Nanobody design against a RelE/ParE family toxin

The target was a type II toxin-antitoxin system RelE/ParE family toxin from Thalassolituus, possibly one domain of it.

Target sequence: MNGFRVSNAAMNDLRGVAACTERTWGGQQRRDYLRRIDETFHFLANNPSLGSHCDYIAADLRKYPCGSHVIYYELDATGIFVVRVLHREMDVSAEIG

Starting nanobody, numbered sequentially like the target: QVQLVESGGGLVQAGGSLRLSCAASGRPISSYIMAWFRQAPGKEREFVAAVLRVGYTHYADSVKGRFTISRDNAKNTVFLQMNSLKPEDTAVYYCAALDISRFGPGAGSNFYWGQGTQVTVSS

Predicted structure:
């Protein structure tokens, strides 16, 4: 049985994603995009090796693209731990580092 | 609960195409993330493609651009269109359904699996 946990930083990232998506595309697109992200978290929890290694940022960190964002996560005993959800154009070293 | 039956496998020459079907019964596939996995002899089962309930798709790097997953909720069927087949695509292909019981973090979900269909790609 595999699930996911979300860090405080990633929760803040998701709040920003929600605000930005709603501002740009409206409430329906915000709901659809957040649902897409949530389903991707569940999917990764059951297929954790799908993400690419990000050892150049931090040991044991993995990344997986989702829309305009990249999900950064680690494996743990119960599934995955979502560390950050950052826009694909962000300087990842400055945001995680 | 949900039962999955794959079909459409077979022998095909490299460069050819096949379309796999996965017929579901017992429950509507609209409730599941639907996926295809494959397993070659002596290897671990590996992810091929998935389609979320909201319609977005995910692909393994090895098949991206060549394979297309789709779902038809009205017919309770999932498809895998496989183009430009290579000998390394030879495997048993499994349809899978991932039951997501809730939104957000929490308890994990279980895959329901079909029995598989053999795909053999010859040189």

Every structure and binding outcome here was computed, not measured.

The first candidate, F111Y, was a predicted gain for binding. The binder's Phe111, in CDR3, had rested against target Asn46, whereas tyrosine hydrogen-bonded to target Asn47. Keeping the ring while adding a hydroxyl plausibly suited this polar patch. Although binder Leu52 lost its packing on target Arg36, this became the baseline.

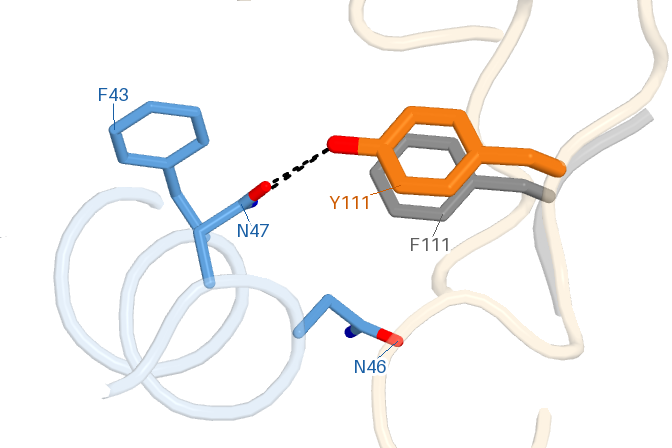
F111Y beside target Phe43, Asn46 and Asn47, with the old side chain gray, the new one orange and target residues blue. The close-ups each come from a single predicted structure, whose polar contacts are dashed; a bond that most other predictions lack is treated as absent in the text.

The short version for Y111R: likely worse binding. Arginine gave up the hydrogen bond to target Asn47 and only grazed Asn46. A long, flexible donor was apparently no substitute for a hydroxyl held on a ring.

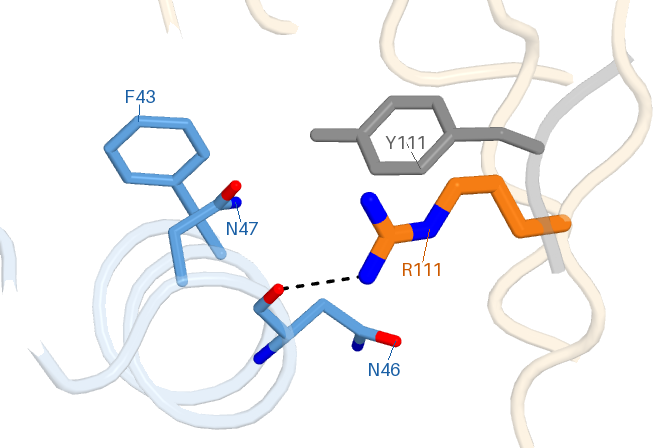
Y111R near target Phe43, Asn46 and Asn47.

The model said Y111T weakened the interface. Threonine kept a hydroxyl but made no lasting target contact, probably because it was too short. Binder framework residue Phe37 picked up target Asn47, while binder Ile100 lost its packing on target Glu39. Tyr111 stayed.

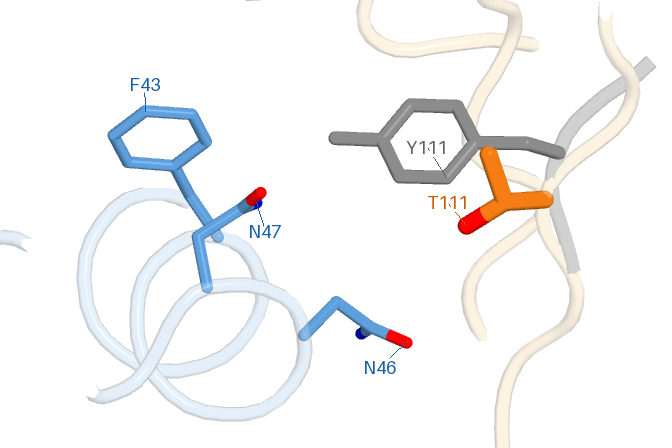
Y111T near target Phe43, Asn46 and Asn47.

With V54T applied, predicted binding fell sharply. In CDR2, Val54 had nestled against Arg35, Arg36 and Glu39 on a target helix. The candidate could not be placed reliably, so its contacts were unknown. Threonine is similar in size, suggesting that valine's nonpolar surface mattered against the hydrocarbon stems of these charged residues.

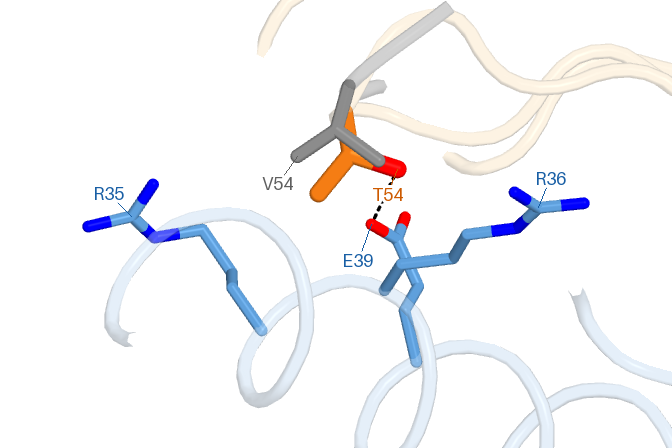
V54T near target Arg35, Arg36 and Glu39.

The modeled complex suggested that R53M/I100Y loosened binding relative to the baseline. Methionine at CDR2 position 53 kept arginine's packing and backbone hydrogen bond with target Glu39 but could not form its salt bridge. In CDR3, Ile100 had lain against target Glu39 and His42, while tyrosine kept only His42. Both mutations thinned the contact with Glu39, and neither could be blamed alone.

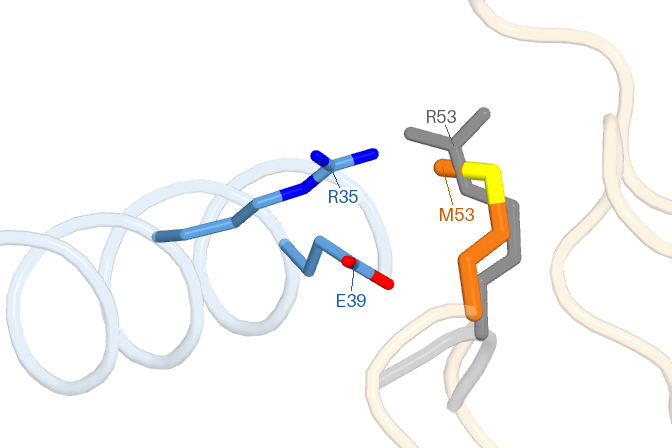
R53M beside target Arg35 and Glu39.

As I read the prediction, L52S/Y56H/F103L was a large loss for binding, with no dependable pose. In CDR2, Leu52 had packed against target Glu39 and Tyr56 against Arg36, while Phe103 in CDR3 had no stable contact in this baseline. Trading leucine for a small polar residue may have hollowed out the interface, but the mutations were not separated.

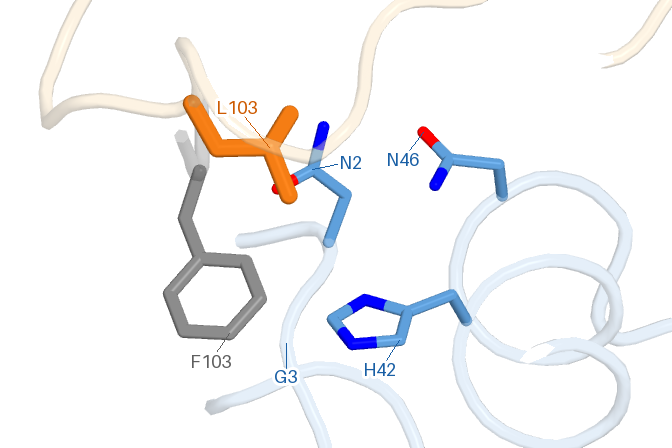
F103L, laid onto the earlier design's pose, near target Asn2, Gly3, His42 and Asn46.

In short, for R53M/P105S: likely no change in binding. Met53 again kept the packing and backbone bond to target Glu39 without the salt bridge. In CDR3, serine brushed target Met1, where Pro105 had made no lasting contact. Binder Asn110 gained a hydrogen bond to target Asn46, and binder Ile100 slipped off Glu39. The salt bridge was either dispensable or compensated for, and the baseline was kept.

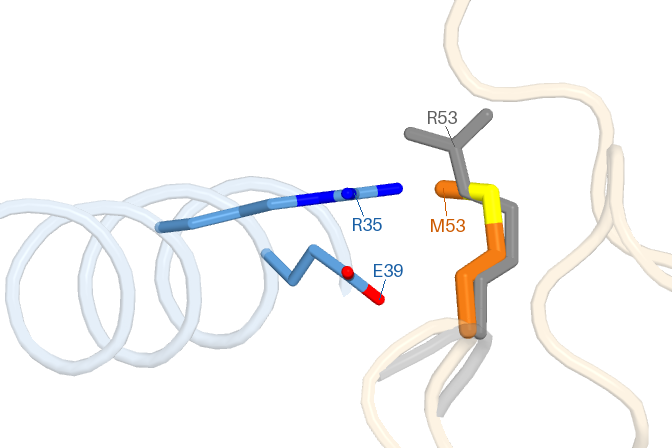
R53M with target Arg35 and Glu39.

According to the model, H58S weakened the interface. His58, in CDR2, had packed against target Phe43 and Tyr64 and hydrogen-bonded to Tyr64. Serine preserved the bond but lost the packing, which implied that the ring contributed in its own right on this aromatic patch.

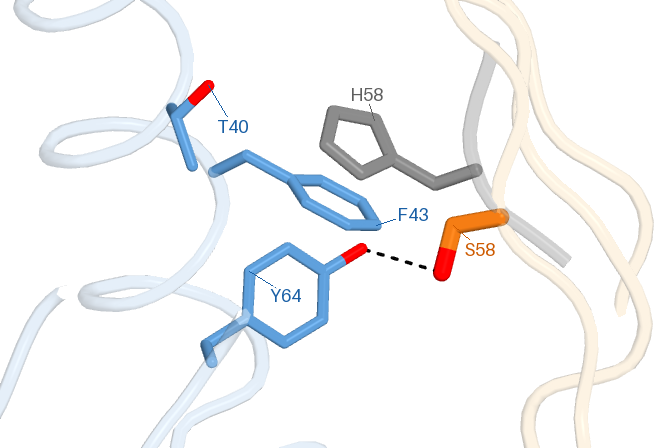
H58S near target Thr40, Phe43 and Tyr64.

With I100Y/P105S/G108L applied to CDR3, predicted binding went up. This time Tyr100 covered both target Glu39 and His42, as isoleucine had. Ser105 lightly touched target Met1 and Asn2, and Leu108 skimmed Asn46 and Asn47, where neither old residue had held a contact. Elsewhere, binder Phe103 settled on Met1, Gly104 formed a backbone-to-backbone hydrogen bond with Asn2, and the Val54 backbone bonded to Glu39, although Arg53 lost its salt bridge. The benefit may have come from reseating the loop against the target's N-terminus. All three mutations entered the baseline, with none individually credited.

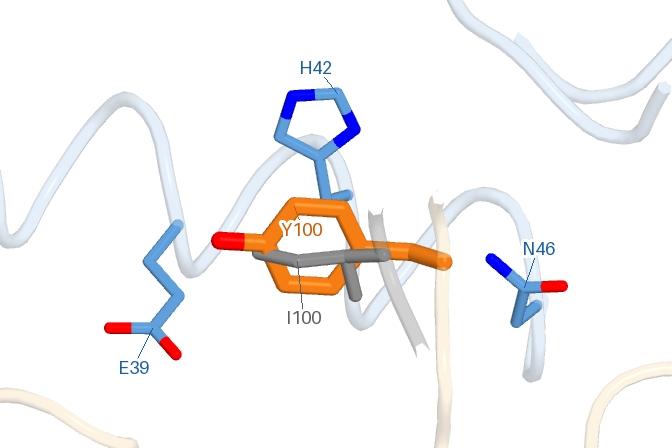
I100Y beside target Glu39, His42 and Asn46.

The modeled complex indicated that S105P/L108E loosened binding. The restored proline grazed target Met1 but not Asn2, and glutamate lost leucine's light contact with target Asn46 and Asn47. Binder Gly104 also lost its backbone bond to Asn2, and Tyr111 its packing on Asn47. These peripheral positions seemed to matter through their effect on neighboring residues.

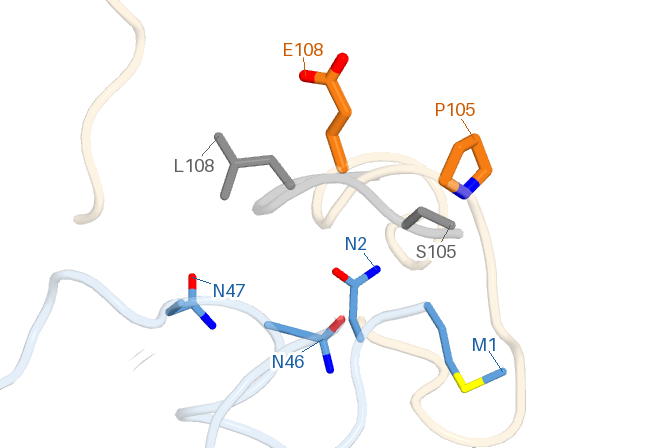
S105P/L108E near target Met1, Asn2, Asn46 and Asn47.

The way I see it, Y56G/F103Q was a predicted gain for binding. Glycine only skimmed target Arg36, where tyrosine had packed, and glutamine gave up phenylalanine's contact with target Met1. Binder Gly104 lost its backbone bond to target Asn2. In exchange, binder His58 gained packing and a hydrogen bond with target Thr40, and Val54 packed on Glu39. Shedding bulk may have let CDR2 sit closer to the helix. The pair became part of the baseline.

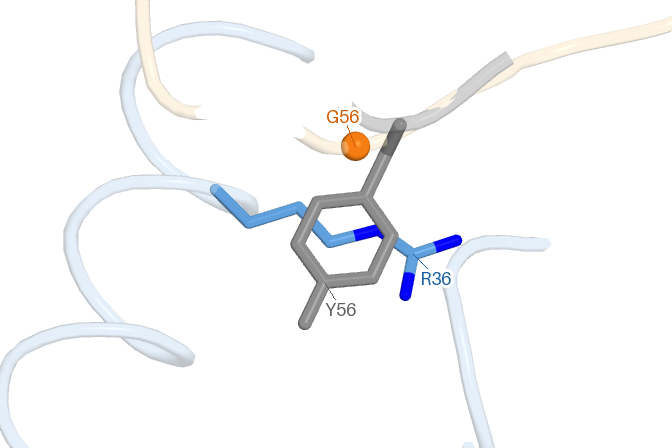
Y56G beside target Arg36.

The short version for A50M/N110V: likely much worse binding, and no trustworthy pose. Ala50, in CDR2, had sat against target Phe43, where methionine may not have fitted. Asn110, in CDR3, had made a hydrogen bond to target Asn46 that a valine side chain cannot form. Either could have been responsible.

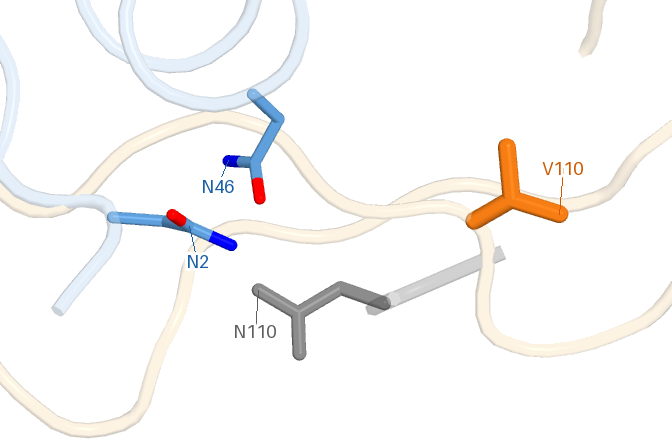
N110V, laid onto the earlier design's pose, near target Asn2 and Asn46.

The model said Y100R/L108I greatly weakened the interface, leaving the binder's position uncertain. In the baseline, Tyr100 hydrogen-bonded to target Glu39 and packed on Glu39 and His42, while Leu108 just reached Asn46 and Asn47. Arginine might have paired with the glutamate, but losing the ring may have cost more. Isoleucine's branching could also have disturbed the loop.

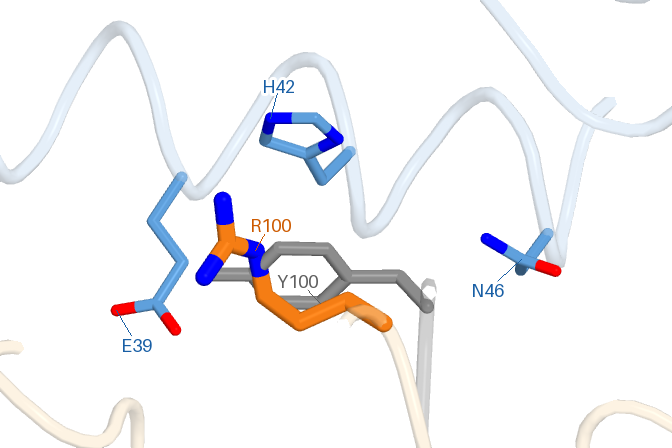
Y100R, laid onto the earlier design's pose, near target Glu39, His42 and Asn46.

Applying L52R/L98S sent predicted binding far down, and no reliable pose emerged. Leu52 had packed against target Arg36 and Glu39, and Leu98, in CDR3, against Phe43 and Asn46. The candidate put a positive charge near Arg36 and removed nonpolar cover from Phe43, both plausible penalties.

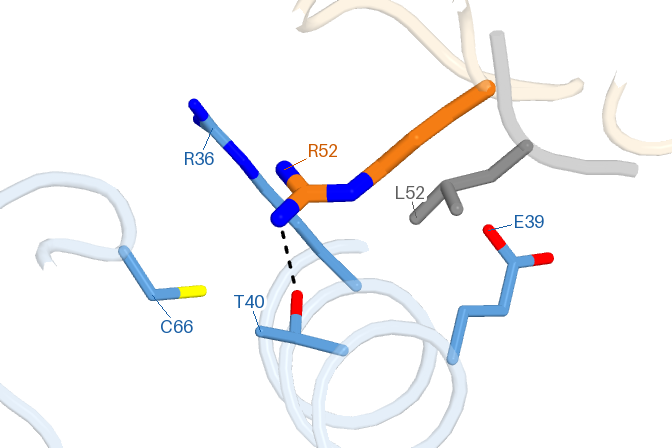
L52R near target Arg36, Glu39, Thr40 and Cys66.

The modeled complex suggested that V54T/G56Y/Y100I loosened binding greatly. Thr54 kept valine's backbone bond to target Glu39 and added a hydrogen bond to it, but packed only on Arg35, losing Arg36 and Glu39. Tyr56 packed on target Arg36 again, and Ile100 held His42 but lost tyrosine's contacts with Glu39. Binder His58 left target Thr40, although Leu52 reached target Phe43 and Arg53 recovered its salt bridge. The added polar contacts apparently could not offset what was lost, consistent with the poor prediction for V54T alone.

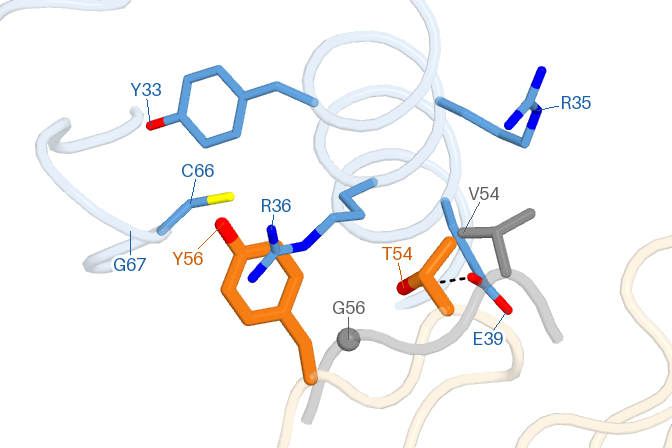
V54T/G56Y near target Tyr33, Arg35, Arg36, Glu39, Cys66 and Gly67.

To my eye, I33G/G104R was a large predicted loss for binding, without a credible pose. The binder's Ile33, in CDR1, had bridged target Glu39 and Phe43, and glycine removed that side chain altogether. Gly104 had lain lightly against target Met1 and Asn2, where arginine may have crowded CDR3.

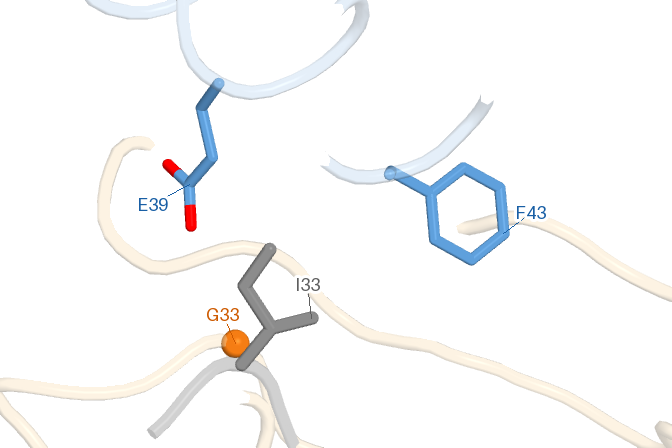
I33G beside target Glu39 and Phe43.

In brief, for L52G/T57S/L98R: likely far worse binding, again without a settled pose. Glycine removed the side chain that had packed on target Arg36 and Glu39, and arginine brought charge to Leu98's site against target Phe43 and Asn46. Thr57, in CDR2, had only brushed Arg36, so the leucines were the likelier cause, though neither was ever changed alone.

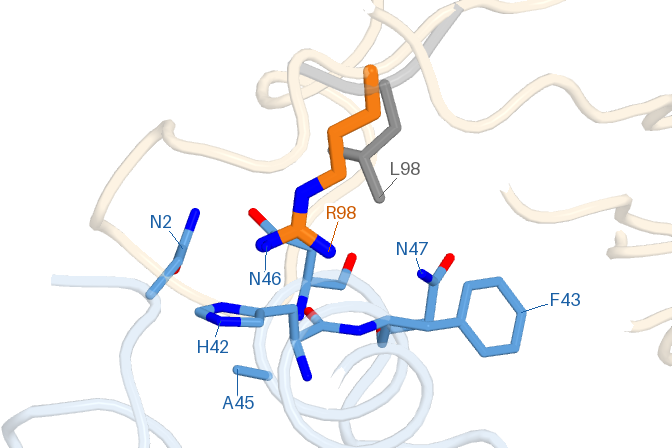
L98R, laid onto the earlier design's pose, near target Asn2, His42, Phe43, Ala45, Asn46 and Asn47.

The best design was the baseline established by Y56G/F103Q, which also carried I100Y/P105S/G108L/F111Y. It was predicted to bind far better than the starting nanobody, with moderate confidence in the modeled interface.

Final sequence: QVQLVESGGGLVQAGGSLRLSCAASGRPISSYIMAWFRQAPGKEREFVAAVLRVGGTHYADSVKGRFTISRDNAKNTVFLQMNSLKPEDTAVYYCAALDYSRQGSGALSNYYWGQGTQVTVSS

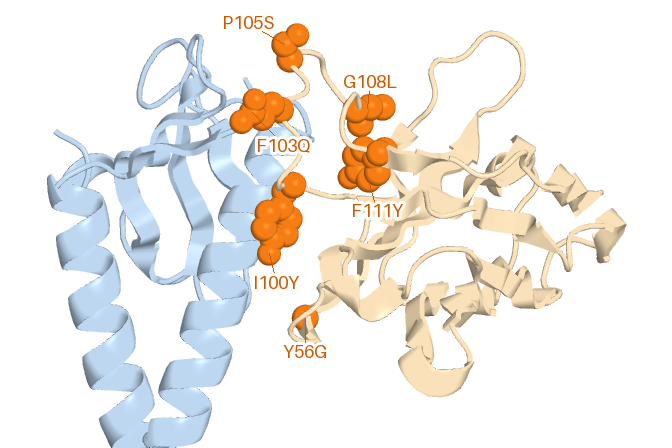
The final complex, with the target pale blue, the binder pale orange and side chains that differ from the start as orange spheres.

The predictions favored a binder that covered the target helix from Arg35 to Asn46, centered on Glu39 and Phe43. Nonpolar binder residues carried this core: Ile33, Phe47, a small Ala50 and Leu98 around Phe43, with Leu52 and Val54 along Arg36 and Glu39. The preferred polar contacts came from rings that also packed, namely binder His58 on target Thr40 and Tyr64, Tyr100 on Glu39, and Tyr111 on Asn47. Backbone bonds from binder positions 53 and 54 held Glu39, and the Arg53 salt bridge appeared optional. At the edge, binder Gly106 and Ser109 hydrogen-bonded to target Asn2, and Asn110 to Asn46. Glycine at binder position 56 and glutamine at 103 were favored as a pair, as were Ser105 and Leu108.

The clearest substitutions to avoid were threonine at binder position 54, serine at 58, and arginine or threonine at 111. On evidence from combined mutations only, the predictions also disfavored shrinking or charging the nonpolar core, enlarging Ala50 or Gly104, and replacing Tyr100 or Asn110.